Student: Which surface of the target, a Crp/Fnr family transcriptional regulator from Aquisalinus, does the binder cover?

Tutor: A mostly helical patch with adjoining loops, where polar and charged side chains mix with nonpolar ones. All structures and binding effects here are computed, not observed.

Student: These are the starting sequences.

Target: MVTPHRNMLVRKLEGFGPLPDADRDLIEDLTQETRRVPAQSDIISEGQNPENVHLILDGLACRYKLVDSGHRQILAIFLPGEFCDLYIFILKQMDHSISTLTACDVVDIPREVIFRMLERPAIARALWWSTLVDEAILRERLVDIGRRPARVRVAHMLSEIYVRMQALGLTEGGSFDFRLTQTDIADALGLTNVSVNKVIMELRRDGILDVTNSRISVLNQDELQAIGQFSADYLHLS

Binder, 75 residues: RHEEFGLTDAQFDRLRALYREALRRDGDDDDLDDDDLDDELLEYLSVMREELREQQGGPPDSEDFYNYLIREERR

This is the structural model for those sequences.
């Protein structure tokens, strides 16, 4: 029997620093009602009018844009405890789509509820921190896409996701499964599926990753990070 | 073997050509001999078939799989 005791948004925001008990209670109260969204489904699509911010409490989601009739560029990958679209109160229409990569538990949070959260100084600072980290992740992805060769780029992205999952306590209890397809990785990195597969298979042969039924997990975090030239400094974790 | 994926020789030849082009496009242009390339391609096909199976909730037929591969490689 496994019973979750901590709200994943609280866990994410406490990466900045501990929240007062009243703030944790408020977050838990405001995030109790989830809806289950199947994998590979849009939560909200480009062009739609956003009324709610979307929070992932379980599963993986992404922000993406279609570059032609059949091809997506993933712009961000969202983990449990992360907001997909905290910025919606400055938008008239969504400028990108948000979709699930796995089945997700999603909380729909109205704009006015976000404003209530922002009235709490510790929550406001933690939310500000989380958006700054999101921007730092995006800047680092630009370095990946612009300057890192495929082997380094893949290892760097996987290292980043692994460290983010560790900070959330999601790698405890043994082996870690990224729950991303090789196609998801290719779409995030601007690489062909062929190139991503080749890198993943090389890392498997070197004993760094395990690949079973197309699922990828880490066997040697230190070596993965070395290959990716990864430093966690830009993630600003406590 | 490519026959286990339901691919004709002509389909496999086309996929081999696209596989080489994809590697070149991403800057990984080490010339493999044909046997090593085919081993890599077959492994790639196995991964892509499993991803498609999960996406659609069941095994793809060979024509749908081939068309999926062509679509993914032309990206």

Each step compares an edited binder with the reference, the best design so far. What happens to binding with p.Arg74Met?

Tutor: It probably deteriorates. In the binder's third helix, Arg74 grazes target His71, whereas methionine makes no lasting contact. Binder Glu40 also loses its salt bridge to target Lys198, but these changes don't clearly explain the drop.

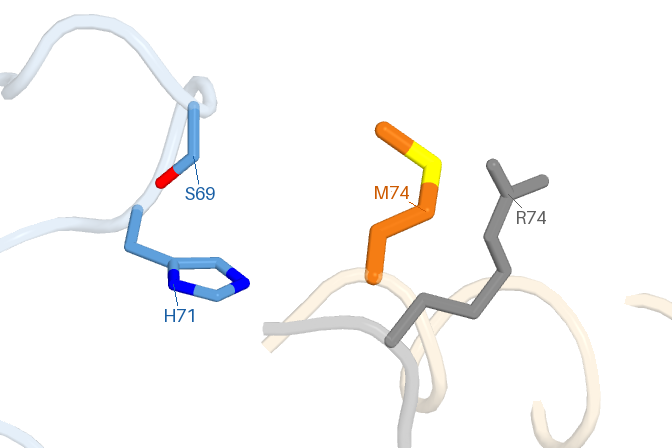
The p.Arg74Met edit near target Ser69 and His71, with the old side chain gray, the new one orange and target residues blue. Throughout, dashed lines are the polar contacts of just the one model drawn; only those that persist from model to model count as bonds in the text.

Student: Is p.Tyr44Val a gain, a loss or neutral?

Tutor: A large predicted loss. From the binder's second helix, Tyr44 lies against target Asn193, Val194 and Asn197. With valine, no reliable binding arrangement emerges. It is presumably too short to replace the broad ring.

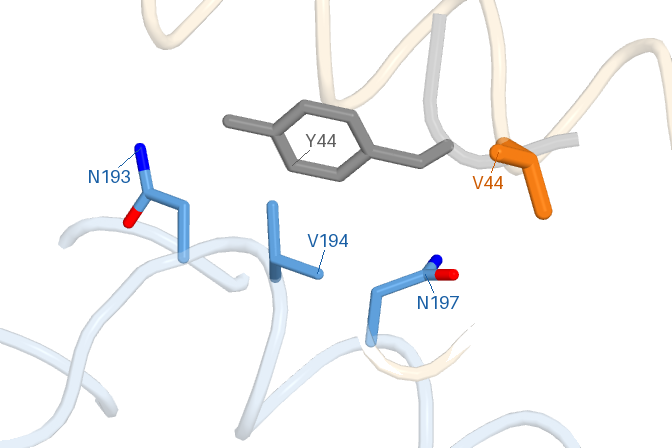
The p.Tyr44Val edit with target Asn193, Val194 and Asn197.

Student: Is p.Gln55Ser predicted to bind more strongly?

Tutor: No, it appears comparable. Binder Gln55, in the second helix, has no persistent partner. Serine hydrogen-bonds to target Gln40, but such a bond may only replace one with water.

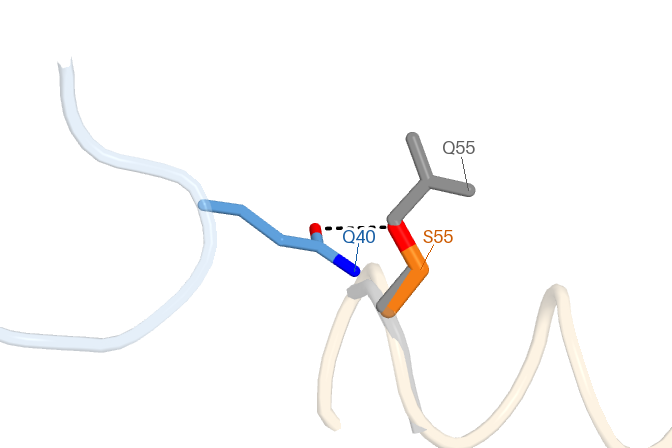
The p.Gln55Ser edit with target Gln40.

Student: What does p.Ala22Ile do to binding?

Tutor: It probably stays level. In the binder's first helix, either side chain meets target Thr192 and Val194. Binder Glu73 gains contact with target Asn193 and Val194, while binder Asp26 loses contacts with target Leu191 and Thr192, and binder Glu72 nears the like-charged target Asp187. These changes may cancel.

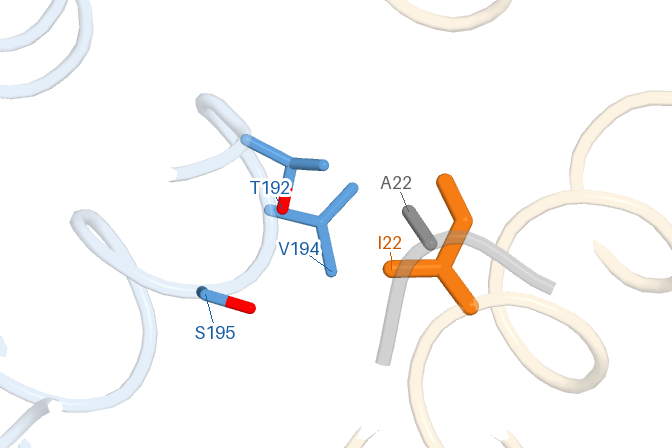
The p.Ala22Ile edit with target Thr192, Val194 and Ser195.

Student: How would you label p.Leu23Asn?

Tutor: A predicted loss. Leu23, in the binder's first helix, rests against target Val194, while asparagine only brushes that valine and Lys198. Binder Ala22 and Asp26 also lose contacts with the target's Leu191–Thr192 loop. A hydrophobic contact here seems to steady its neighbors.

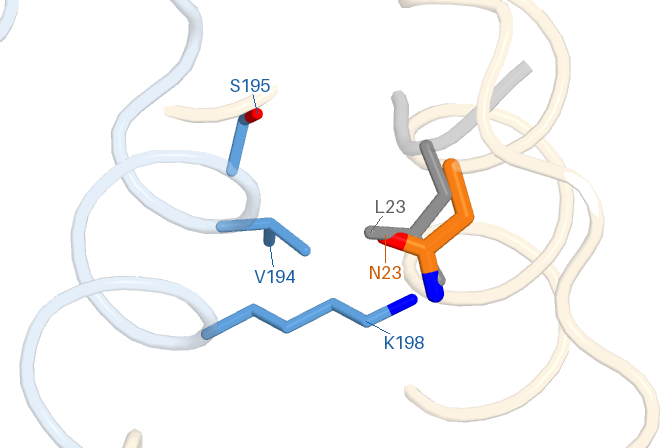
The p.Leu23Asn edit with target Val194, Ser195 and Lys198.

Student: Should p.Arg71Ser bind more strongly?

Tutor: No, the prediction is about the same. Arg71, in the binder's third helix, has no regular contact, and serine hardly reaches target His71, so little is at stake.

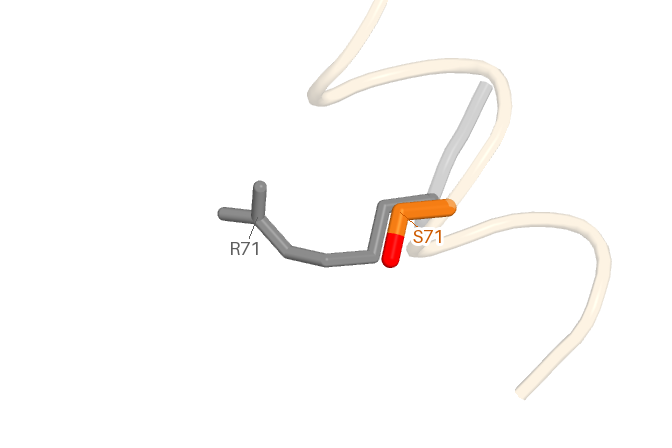
The p.Arg71Ser edit, with no target residue close enough to be drawn.

Student: What happens with p.Glu54Leu?

Tutor: Binding probably holds level. At this position in the binder's second helix, neither glutamate nor leucine engages the target consistently, so the added hydrophobicity finds no partner.

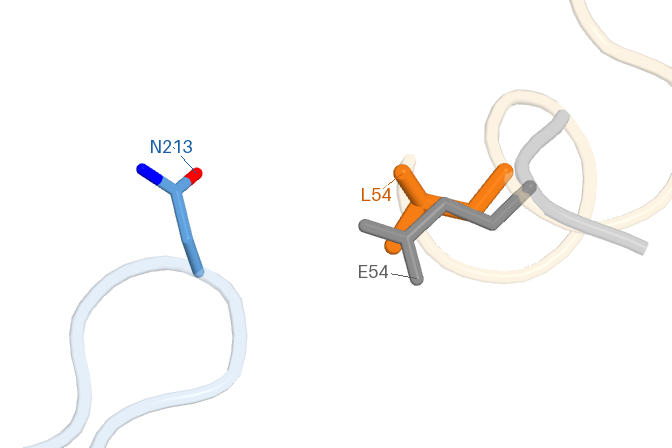
The p.Glu54Leu edit near target Asn213.

Student: Gain, loss or neutral for p.Ala22Arg?

Tutor: A large predicted loss. Binder Ala22 fits against target Thr192 and Val194, but arginine leaves the complex without a dependable model. Since isoleucine is tolerated, the trouble is probably arginine's length or charge in a partly nonpolar spot.

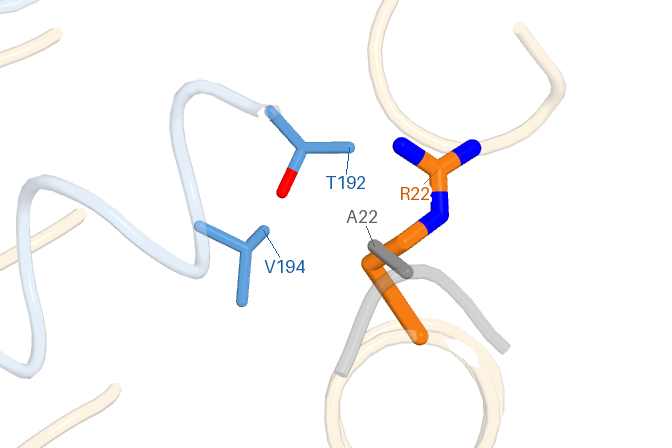
The p.Ala22Arg edit with target Thr192 and Val194.

Student: Is stronger binding expected from p.Glu54Asn?

Tutor: No, it looks comparable. Asparagine, like glutamate and leucine at binder position 54, stays clear of lasting contact, which likely explains the tolerance.

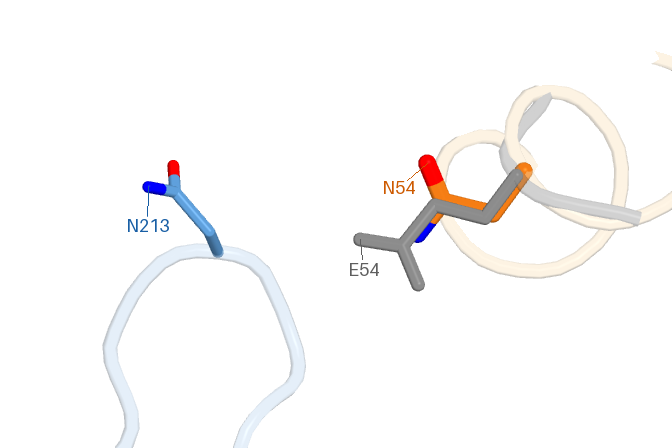
The p.Glu54Asn edit near target Asn213.

Student: How does binding respond to p.Leu23Gln?

Tutor: It probably deteriorates sharply. Binder Leu23 covers target Val194, and with glutamine the binder's placement becomes uncertain. Both amides fare worse than leucine, suggesting that the valine needs a nonpolar partner. The contacts don't show why glutamine costs more.

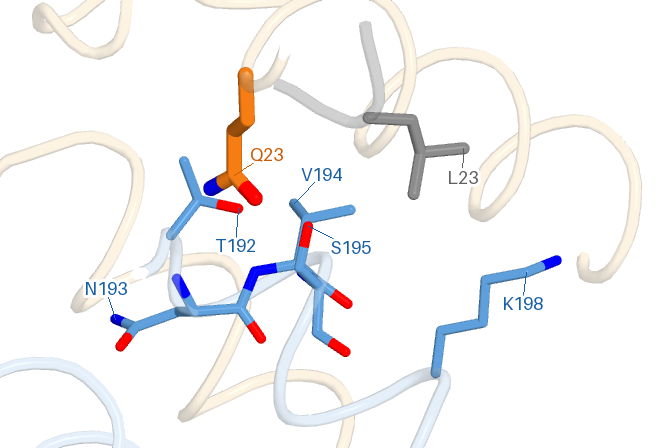
The p.Leu23Gln variant laid onto the reference pose, with target Thr192, Val194, Ser195 and Lys198.

Student: Which label fits p.Tyr44Gly?

Tutor: Loss, predicted to be large. Glycine removes the binder's ring from target Asn193, Val194 and Asn197, and no trustworthy docking remains. It may also loosen the helix, though the valine result suggests that the missing ring matters in itself.

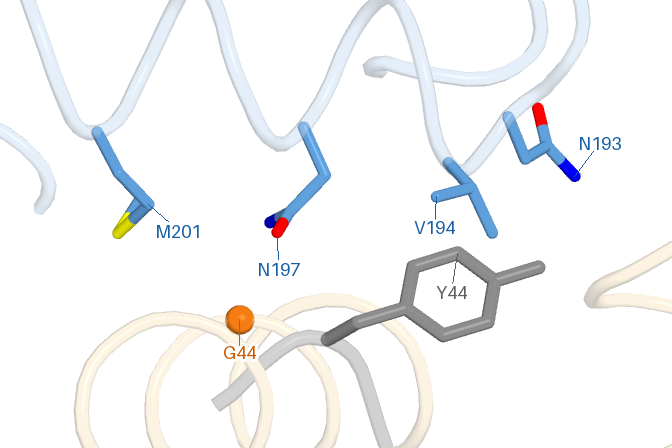
The p.Tyr44Gly edit with target Asn193, Val194, Asn197 and Met201.

Student: Is p.Glu40Met predicted to bind more strongly?

Tutor: Yes, it appears to, and it becomes the reference. Glu40, in the binder's second helix, forms a salt bridge with target Lys198. Methionine instead nestles against Lys198 and target Met201, and binder Leu23 now reaches that lysine too. Lysine has a long hydrocarbon stem, and burying it beside Met201 plausibly outweighs an exposed charge pair.

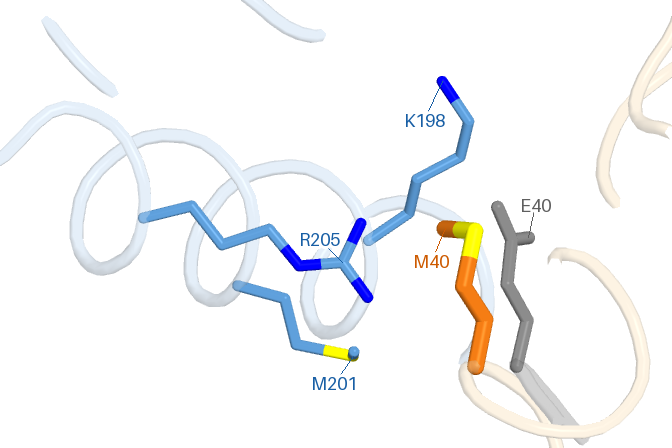
The p.Glu40Met edit with target Lys198, Met201 and Arg205.

Student: With Met40 in place, what happens on adding p.Leu18Phe?

Tutor: Binding probably stays level. Leu18, in the binder's first helix, makes no sustained contact. Phenylalanine reaches target Val194, but several binder residues already surround it, perhaps leaving little to bury.

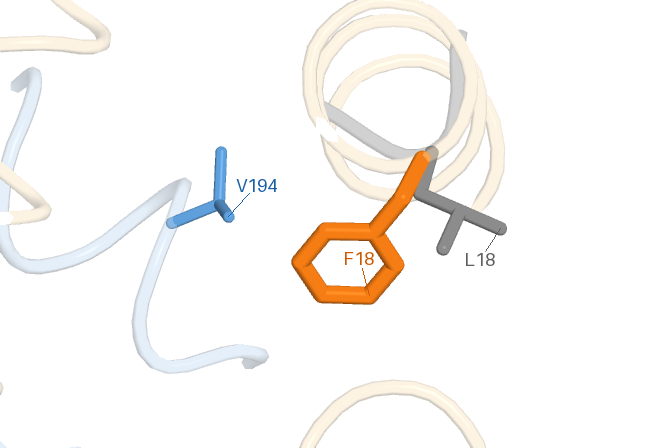
The p.Leu18Phe edit with target Val194.

Student: Is p.Glu73Ala a gain, a loss or neutral?

Tutor: A predicted gain, so the new reference carries Met40 and Ala73. Glu73, in the binder's third helix, skims target Val194, and alanine has no stable contact. Meanwhile, binder Tyr44 gains a hydrogen bond to target Asn193, and binder Leu23 meets target Ser195. Removing a charge beside the valine may let the interface settle closer.

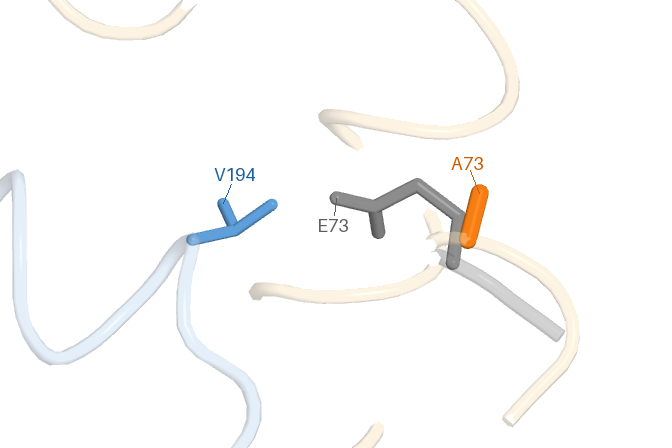
The p.Glu73Ala edit with target Val194.

Student: Should p.Glu51Tyr bind more strongly?

Tutor: No, it is predicted to bind far more weakly. From the binder's second helix, Glu51 touches target Thr181 and hydrogen-bonds to Thr183 and the backbone of Gln182. Tyrosine merely leans on Thr183, and the bond between binder Tyr44 and target Asn193 disappears too. A carboxylate suits the exposed hydrogen-bond donors at the start of a helix, and a bulky ring apparently cannot substitute.

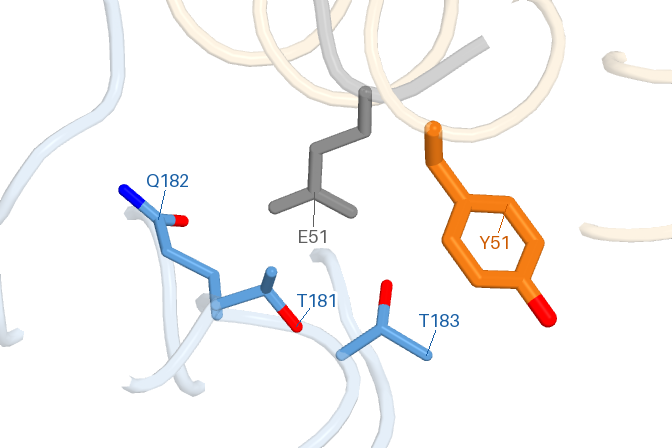
The p.Glu51Tyr edit with target Thr181, Gln182 and Thr183.

Student: What does p.Tyr44Glu do to binding?

Tutor: It probably deteriorates greatly. Binder Tyr44 spans target Asn193, Val194 and Asn197, hydrogen-bonding to Asn193. Glutamate touches and bonds to Asn197 alone, and the binder shifts. Its Val47 leaves target Gln182, its Met48 leaves target Asn193, and its Asp30 loses a salt bridge to target Lys198, although its Asp28 gains contact there. As with valine and glycine, the ring's breadth seems to be what is missing.

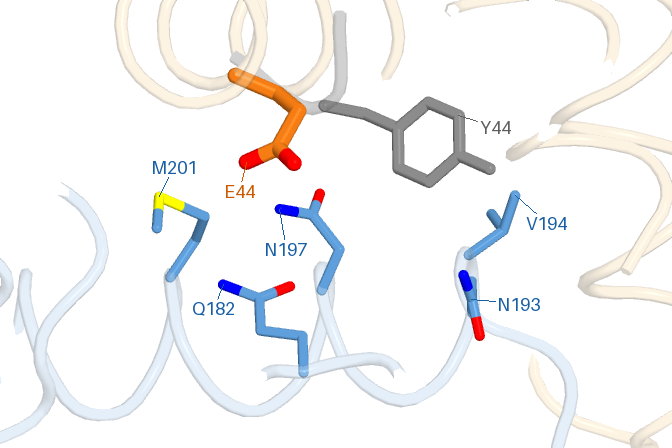
The p.Tyr44Glu edit with target Gln182, Asn193, Val194, Asn197 and Met201.

Student: How would you label p.Leu32Ile?

Tutor: Neutral, by prediction. In this binder loop, both isomers make only glancing contact with target Lys198, so moving the branch changes little.

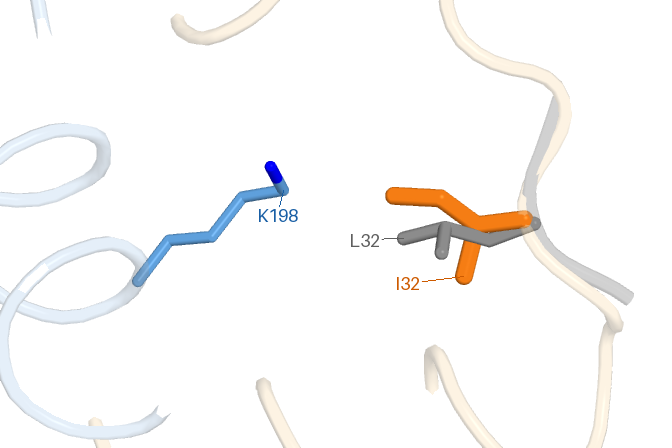
The p.Leu32Ile edit with target Lys198.

Student: Which design is best overall?

Tutor: The one carrying p.Glu40Met and p.Glu73Ala. It is predicted to bind far better than the start, with a confidently modelled interface.

Its sequence is: RHEEFGLTDAQFDRLRALYREALRRDGDDDDLDDDDLDDMLLEYLSVMREELREQQGGPPDSEDFYNYLIREARR

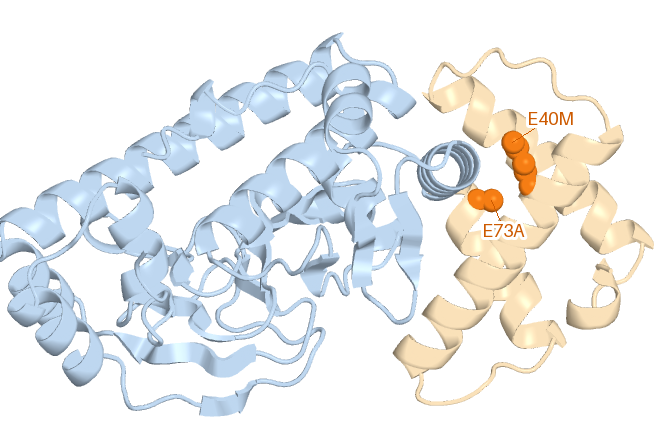
The whole final complex, with the target pale blue, the binder pale orange and side chains that differ from the start as orange spheres.

Student: So what does this target want from a binder?

Tutor: The predictions favor nonpolar cover for target Val194, with leucine at binder position 23 and alanine or isoleucine at 22, alongside binder Tyr19. They favor tyrosine at binder position 44, lying across target Asn193, Val194 and Asn197, and glutamate at 51, hydrogen-bonding to target Gln182 and Thr183. Methionine at binder position 40 suits target Lys198 and Met201, and alanine is preferred to glutamate at 73.

The modelled interface also includes hydrogen bonds from binder Asp26 to target Thr192 and Ser195 and from binder Glu72 to target Asn193, plus salt bridges from binder Asp28 and Asp30 to target Lys198, though no edit tests those binder positions directly.

Binder positions 18, 32, 54, 55 and 71 tolerate the edits tried without predicted benefit. The predictions argue against arginine at 22, amides at 23, small or acidic replacements at 44, tyrosine at 51 and methionine at 74.